Interviewer: The target is a bacterial two-component response regulator: MVKILLVEDNEMNRDMLKRRLFRKGYEVFIAVDGAEGVELAHSKMPDLILMDMSLPVMDGWEATRQIKADPKTKAIPVIALTAHAMAGDREKCLAAGCNDYDTKPVEFSRLLDKIEVCLKKATAP

The starting nanobody, numbered sequentially like the target, is: QVQLQESGGGLVQAGGSLRLSCAASERTLSSFSMGWFRQGPGKEREFAAAIYKITGITYYADSVKGRFTISRDNDKNTVYLQMNSLKPDDTAVYYCAARKEPGLVSYLTPEAYDYWGQGTQVTVSS

Predicted structure:
């Protein structure tokens, strides 16, 4: 079963995404701050991470940089979830090492397509 | 069930240093994320510092950042809080706390922690 780590502090967004991902056959783990996100990336070794960028304790940009800097976790694809549209966000995602990004509020079919693309690339020979 | 015991508290002059220790009785402390909380006179228990069990990431309350350092020695089954540049406002009972599993409650709140020590008094005189 494909494991997704969702790093999101907003209860409504978290519950909605978890339910929808579960219905698509994913196992979902939750972290509620960026440091916990890095912690669970190590302990759960998910197949993909959905990282909200506006998080308490440690923001998602810093969490992504730490994940991508560690040989144990750097191969895990990270999709950024950001409220800041467009021009600066792409460059921030590239700089942090994100594999893709999407904007909030989340449109699930678009996010699901991005998830499937990232998972396919991670397993491609 | 884990029993936690703090030590190292006492009376110190402003500008001084103390090192608090928190030892566990029967379990490896490496199985827990650890926190230090403090409760000053007439105040509620507030977060001071935390260390995450797998990554070792540390986080500090703004009021102590740069002055306090949390660390862990797994061989001694002990967590430390090094407190430097102490101020009278740091006077409090200091508690160590342990959290085994992540949850939906922030490590910054007492409710996130499953086990607590009995506390050690730190008094900073001017």
């Amino acid at each position: 079963m494909v494991k997704i780590l969702l790093v999101e502090d907003n209860e409504m967004n978290r519950d909605m995404l978890k339910r929808r991902l579960f219905r698509k056959g994913y196992e979902v783990f939750i972290a509620v701050d960026g440091a916990e996100g890095v912690e669970l990336a190590h302990s759960k070794m998910p197949d993909l991470i959905l990282m909200d960028m506006s998080l308490p304790v440690m923001d998602g940009w810093e969490a992504t940089r730490q994940i991508k800097a560690d040989p144990k976790t750097k191969a895990i694809p990270v999709i950024a979830l950001t409220a800041h549209a467009m021009a600066g966000d792409r460059e921030k995602c590239l700089a942090a090492g994100c594999n893709d990004y999407d904007t909030k509020p989340v449109e699930f079919s678009r996010l699901l397509d991005k998830i499937e693309v990232c998972l396919k690339k991670a397993t491609a020979p | 069930q884990v029993q936690l015991q703090e030590s190292g508290g006492g009376l110190v002059q402003a500008g001084g240093s103390l090192r608090l220790s928190c030892a566990a009785s029967e379990r490896t402390l490496s199985s827990f994320s650890m926190g230090w909380f403090r409760q000053g006179p007439g105040k509620e228990r507030e977060f001071a510092a935390a260390i995450y069990k797998i990554t070792g990431i540390t986080y500090y309350a703004d009021s102590v950042k740069g002055r306090f350092t949390i660390s862990r020695d797994n061989d001694k089954n002990t967590v430390y809080l090094q407190m430097n540049s102490l101020k009278p406002d740091d006077t409090a009972v200091y508690y160590c706390a342990a959290r085994k599993e992540p949850g939906l409650v922030s490590y910054l709140t007492p409710e996130a922690y499953d086990y607590w020590g009995q506390g050690t008094q730190v008094t900073v005189s001017s």

Designer: All the structures and binding effects here come from computation rather than measurement.

Interviewer: What happens when the binder takes Lys53 to Glu in CDR2 and Tyr107 to Arg in CDR3?

Designer: The pair is predicted to be harmful. Originally, Lys53 makes a backbone hydrogen bond with target Glu39, and Tyr107 just grazes target Glu36. The variant has no reliable modelled position. A new negative charge near Glu39 may be repelled, but either substitution could be responsible.

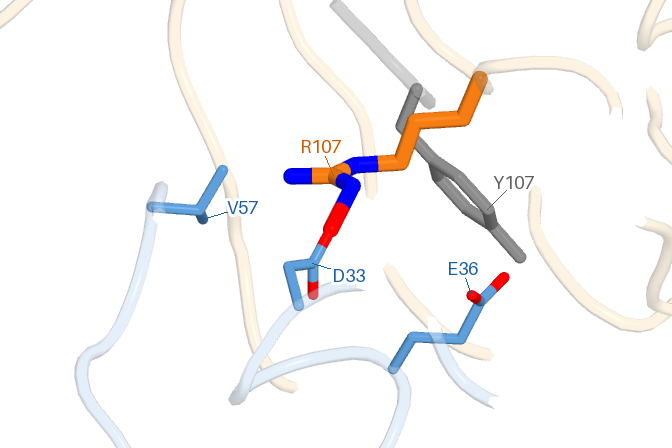
Binder Tyr107 to Arg is shown with the old side chain gray, the new one orange, and target Asp33, Glu36 and Val57 blue. Dashes in these pictures mark polar contacts in a single prediction; some don't hold up in repeat predictions, and the text doesn't count them.

Interviewer: What about two arginines in the starting binder, Ser33 to Arg in CDR1 and Leu108 to Arg in CDR3?

Designer: That variant comes out far behind in the prediction. Ser33 only brushes target Glu39, while Leu108 rests against target Val57. With the arginines, the binder cannot be placed with confidence. Positive charge might seem to suit this acidic surface, but crowding or the loss of a hydrophobic contact could outweigh it.

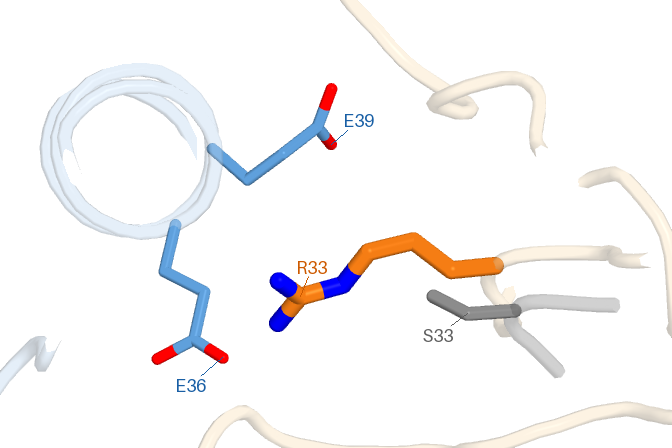
Binder Ser33 to Arg is shown with target Glu36 and Glu39.

Interviewer: And Ile54 to Asn alone, in the binder's CDR2?

Designer: It is predicted to bind far worse. Ile54 lies against target Glu39 and Ser43 and makes a backbone hydrogen bond with Glu39. With Asn, no dependable arrangement emerges. The two are similar in size, so a polar amide is probably a poor replacement for a branched hydrocarbon against this helix.

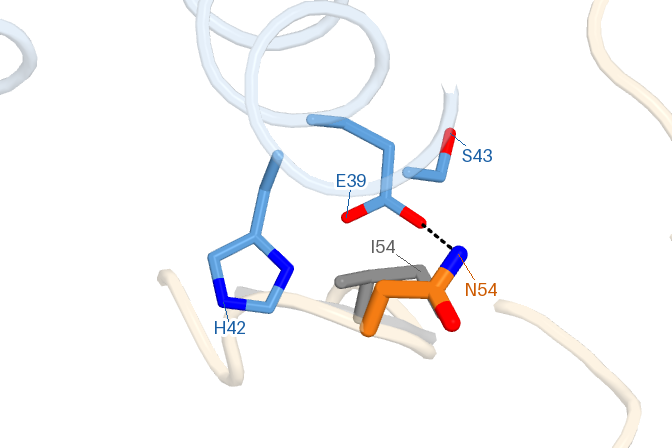
Binder Ile54 to Asn appears beside target Glu39, His42 and Ser43.

Interviewer: Suppose CDR2 takes Ile54 to Met together with Tyr59 to Phe.

Designer: This is predicted to destabilize the complex greatly. Met is hydrophobic but lacks the branching of Ile, and Phe removes the hydroxyl from Tyr59, which touches target Val57. The new contacts are too uncertain to describe. Shape may matter at position 54, though the two effects cannot be separated.

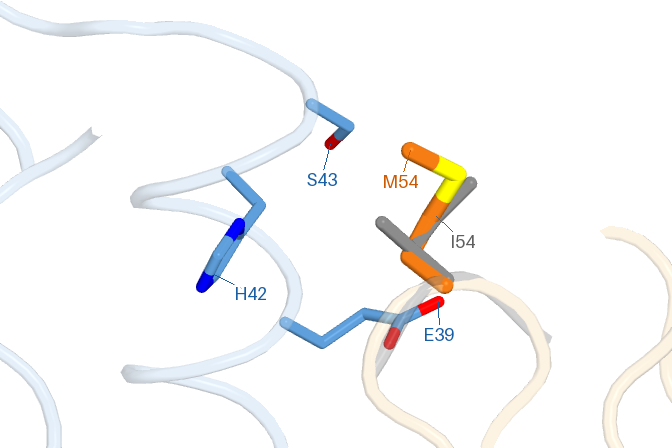
Binder Ile54 to Met is drawn with target Glu39, His42 and Ser43.

Interviewer: How does Tyr52 to Ile, in the same loop, fare?

Designer: The prediction puts it far behind the starting design. Tyr52 hydrogen-bonds to target Asp33 and covers target Ala35, Glu36 and Glu39. Ile offers neither a hydroxyl nor a broad ring, which may be why the variant finds no convincing placement.

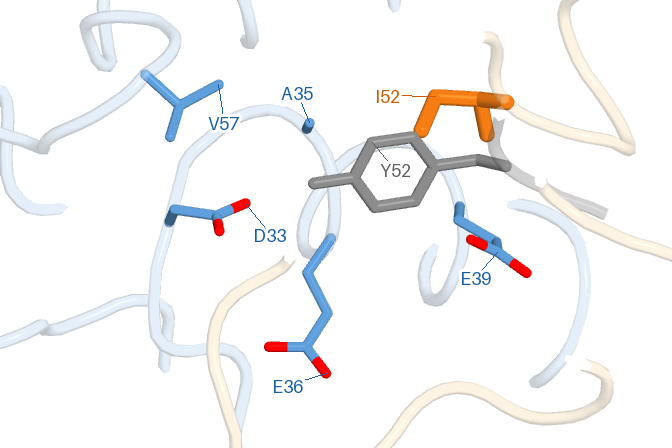
Binder Tyr52 to Ile is shown among target Asp33, Ala35, Glu36, Glu39 and Val57.

Interviewer: What does Leu104 to Phe do in CDR3?

Designer: It is predicted to bind worse. Leu104 sits against target Arg14 and the strand residue Ile30, whereas the Phe variant's position is uncertain. Both side chains are hydrophobic, so the larger, rigid ring may simply fit less well.

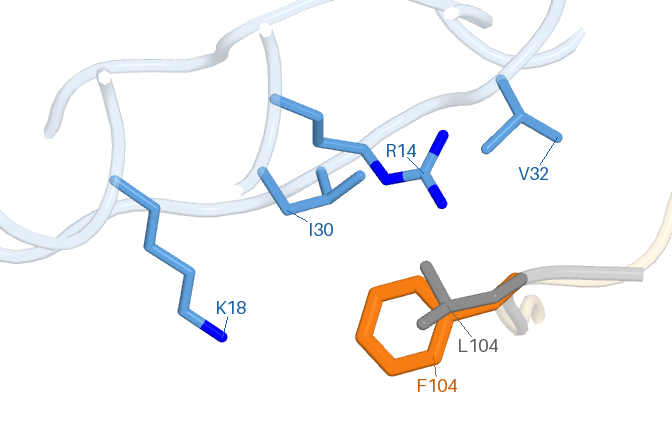
Binder Leu104 to Phe appears with target Arg14, Lys18, Ile30 and Val32.

Interviewer: And Pro102 to Ser, also in CDR3?

Designer: That is predicted to be harmful, so the starting design remains the running best. Pro102 contacts target Glu36 and Leu40, and with Ser the complex has no trustworthy geometry. A small polar side chain probably offers Leu40 too little nonpolar surface.

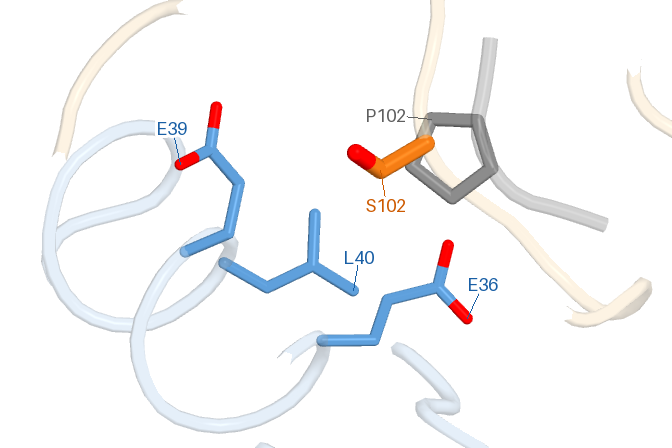
Binder Pro102 to Ser is drawn beside target Glu36, Glu39 and Leu40.

Interviewer: What comes of Ile57 to Met in the binder's CDR2?

Designer: It comes out ahead in the prediction and becomes the running best. Ile57 lies against target Ala35, Val38 and Met58, while the longer Met reaches target Gln66 instead. Binder Tyr59 moves from target Val57 onto Ala35 and Met58. Binder Tyr52 switches its hydrogen bond from target Asp33 to Glu36, and binder Pro102 loses contact with Glu36. The benefit may come from reaching another helix while Tyr59 covers part of the vacated patch.

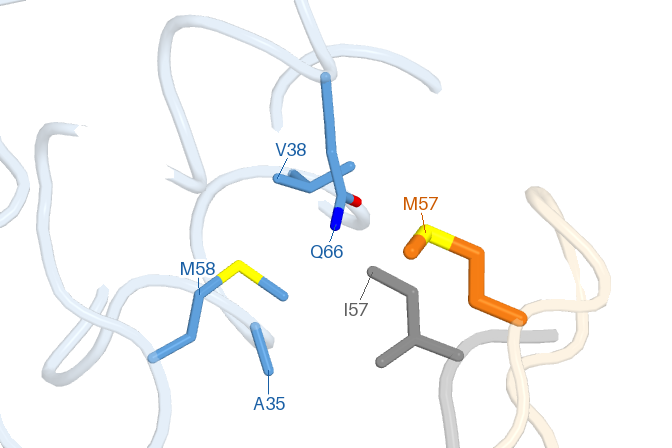
Binder Ile57 to Met is shown with target Ala35, Val38, Met58 and Gln66.

Interviewer: With Met57 carried forward, what about binder Tyr52 to Lys?

Designer: It is predicted to be very harmful. In the running best, Tyr52 spans target Ala35, Glu36 and Glu39 and hydrogen-bonds to Glu36. Lys could in principle pair with either glutamate, yet no reliable complex emerges. Charge apparently cannot replace the ring and its hydroxyl.

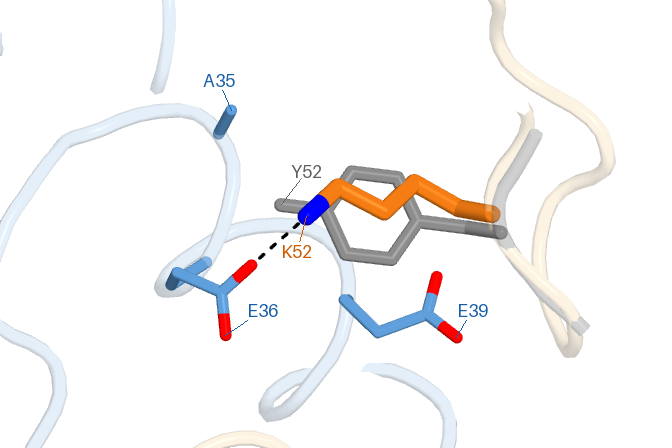
Binder Tyr52 to Lys appears beside target Ala35, Glu36 and Glu39.

Interviewer: And Ser33 to Phe in the binder's CDR1?

Designer: This variant falls far behind the running best in the prediction. Ser33 hardly meets target Glu39, but with Phe the binder's placement becomes uncertain. Together with the earlier variant containing Arg here, that suggests little room for bulk.

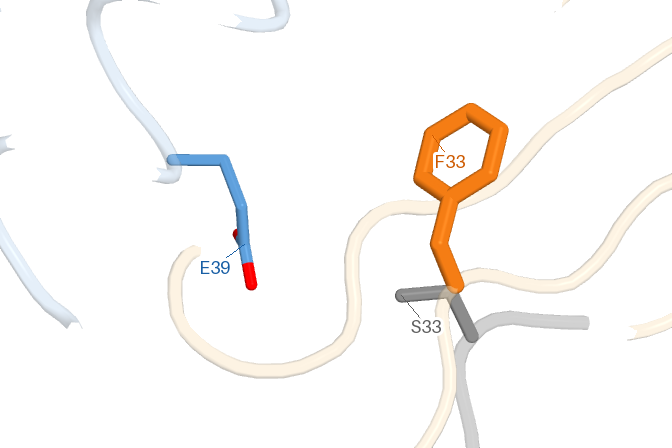
Binder Ser33 to Phe is drawn with target Glu39.

Interviewer: How do Tyr107 to His and Thr109 to Arg do together in CDR3?

Designer: They are predicted to stabilize the complex, and both join the running best. Tyr107, which by now rests on target Ala35 and Val57, gives way to a His with a backbone hydrogen bond to target Glu36. Neither Thr nor Arg at position 109 touches the target consistently. The new bond may help, as may positive charge near an acidic surface, but neither substitution can be credited alone.

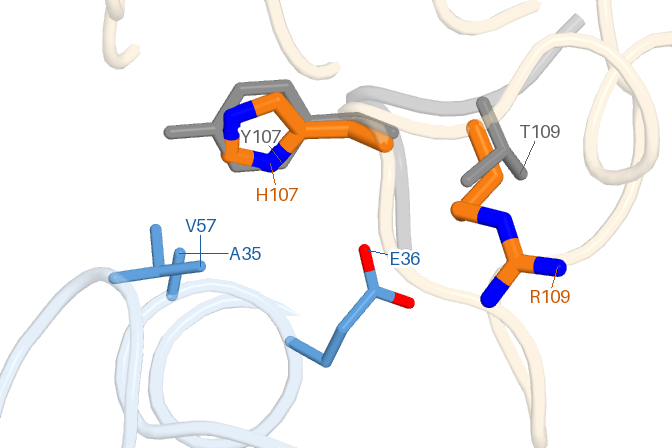
Binder Tyr107 to His and Thr109 to Arg are shown with target Ala35, Glu36 and Val57.

Interviewer: From there, what about Ile54 to Arg in CDR2 with Arg99 to Tyr in CDR3?

Designer: The variant is predicted to bind far worse. Arg54 keeps the backbone bond to target Glu39, loses target Ser43, and adds a hydrogen bond to target His42 and a salt bridge to target Asp70. However, Arg99's salt bridge to target Glu36 disappears, and Tyr scarcely reaches that residue.

The binder also shifts. Its Tyr52 trades a hydrogen bond to Glu36 for one to target Asp33, its Met57 picks up target Ala35, and its Thr55 loses packing and a hydrogen bond with Glu39. The losses at the two glutamates seem to outweigh the gains, though neither substitution is isolated.

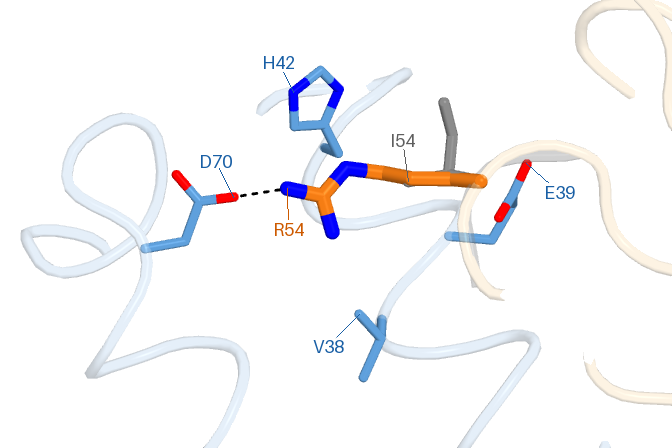
Binder Ile54 to Arg appears with target Val38, Glu39, His42 and Asp70, with the old binder laid onto the new pose.

Interviewer: What happens with Gly103 to His in CDR3?

Designer: It is predicted to be strongly destabilizing. Gly103 makes a backbone hydrogen bond with target Glu36, while His makes no lasting target contact. Binder His107 also loses its bond to Glu36, and binder Met57 leaves target Gln66. Glycine probably permits a close approach or a loop shape that His cannot match.

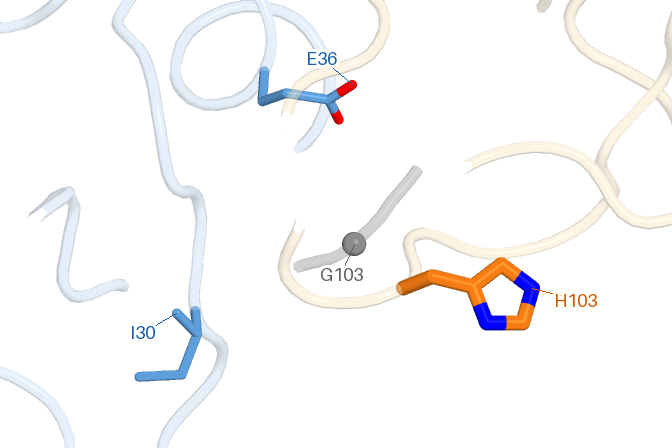
Binder Gly103 to His is drawn beside target Ile30 and Glu36.

Interviewer: And its neighbour in the binder, Pro102 to Val?

Designer: That is predicted to be helpful, and it enters the running best. Val touches target Glu39 and Leu40 just as Pro does by this stage, so the contacts do not explain the gain. Given the earlier result with Ser, nonpolar character may matter more here than proline's rigidity.

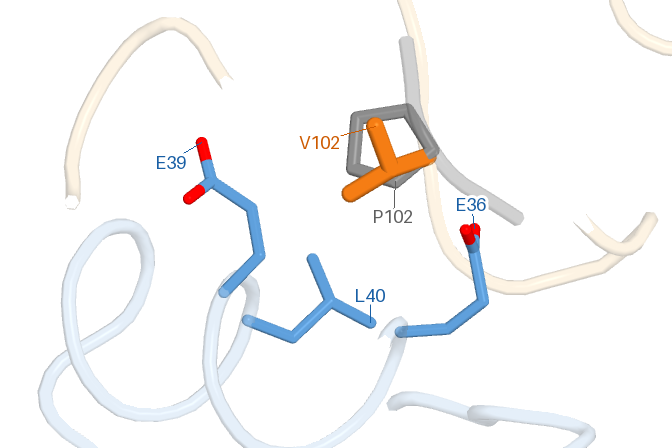
Binder Pro102 to Val is shown with target Glu36, Glu39 and Leu40.

Interviewer: What about Tyr52 to Arg with Thr55 to Asp in CDR2?

Designer: The pair comes out far behind in the prediction. Tyr52 still covers the target helix and bonds to its Glu36. Thr55 nestles against target Val38, Glu39 and His42, with both backbone and side-chain hydrogen bonds to Glu39. The variant cannot be positioned reliably. Losing the ring and placing a carboxylate beside Glu39 are both plausible causes.

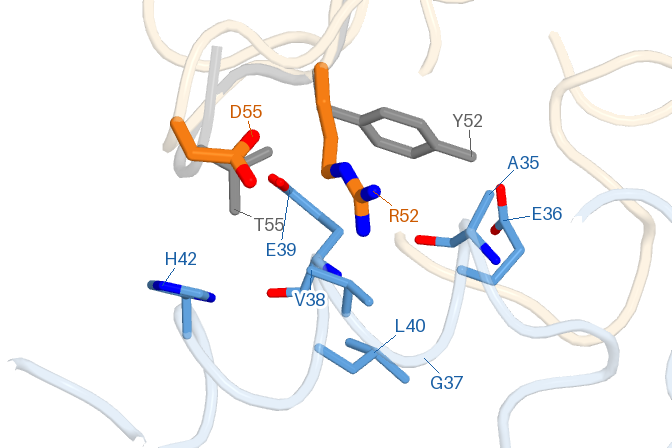
Binder Tyr52 to Arg and Thr55 to Asp are laid onto the earlier design's pose, beside target Ala35, Glu36, Gly37, Val38, Glu39, Leu40 and His42.

Interviewer: Which design is best overall?

Designer: The one carrying Ile57 to Met, Pro102 to Val, Tyr107 to His and Thr109 to Arg. Its interface is modelled with confidence, and it is predicted to bind far better than the start. Its sequence is: QVQLQESGGGLVQAGGSLRLSCAASERTLSSFSMGWFRQGPGKEREFAAAIYKITGMTYYADSVKGRFTISRDNDKNTVYLQMNSLKPDDTAVYYCAARKEVGLVSHLRPEAYDYWGQGTQVTVSS

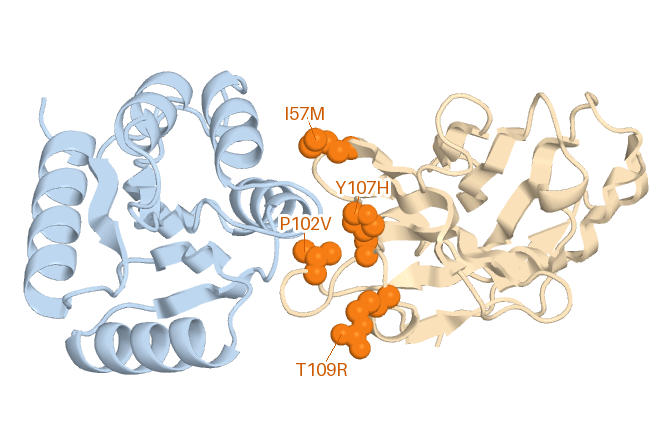
The whole final complex is shown with the target pale blue, the binder pale orange, and the side chains that differ from the start as orange spheres.

Interviewer: So what does this target want from a binder?

Designer: The predictions favor CDR2 and CDR3 closing around the target helix that bears Glu36 and Glu39. Binder residues 53 to 55 hold Glu39 through backbone hydrogen bonds and the Thr55 hydroxyl. Glu36 takes a hydrogen bond from binder Tyr52, a salt bridge from Arg99 and a backbone bond from Gly103. Nearby, Gly103 also bonds to the backbone of target Val32, and binder Ser106 to target Asp33.

Around that polar centre, they favor well-fitted nonpolar surfaces on the binder: branched Ile54 on the helix, Met57 reaching target Gln66, Tyr59 over target Ala35 and Met58, Val102 on target Leu40, and Leu104 and Leu108 on target Ile30 and Val57 respectively. Binder His107 and Arg109 are supported only as a pair.

In the binder, the predictions argue against replacing Tyr52, adding bulk at positions 33, 103 or 104, and putting polar side chains at 54 or 102. Less certainly, since those substitutions come in pairs, they also disfavor placing acids near target Glu39 and giving up the salt bridge to target Glu36.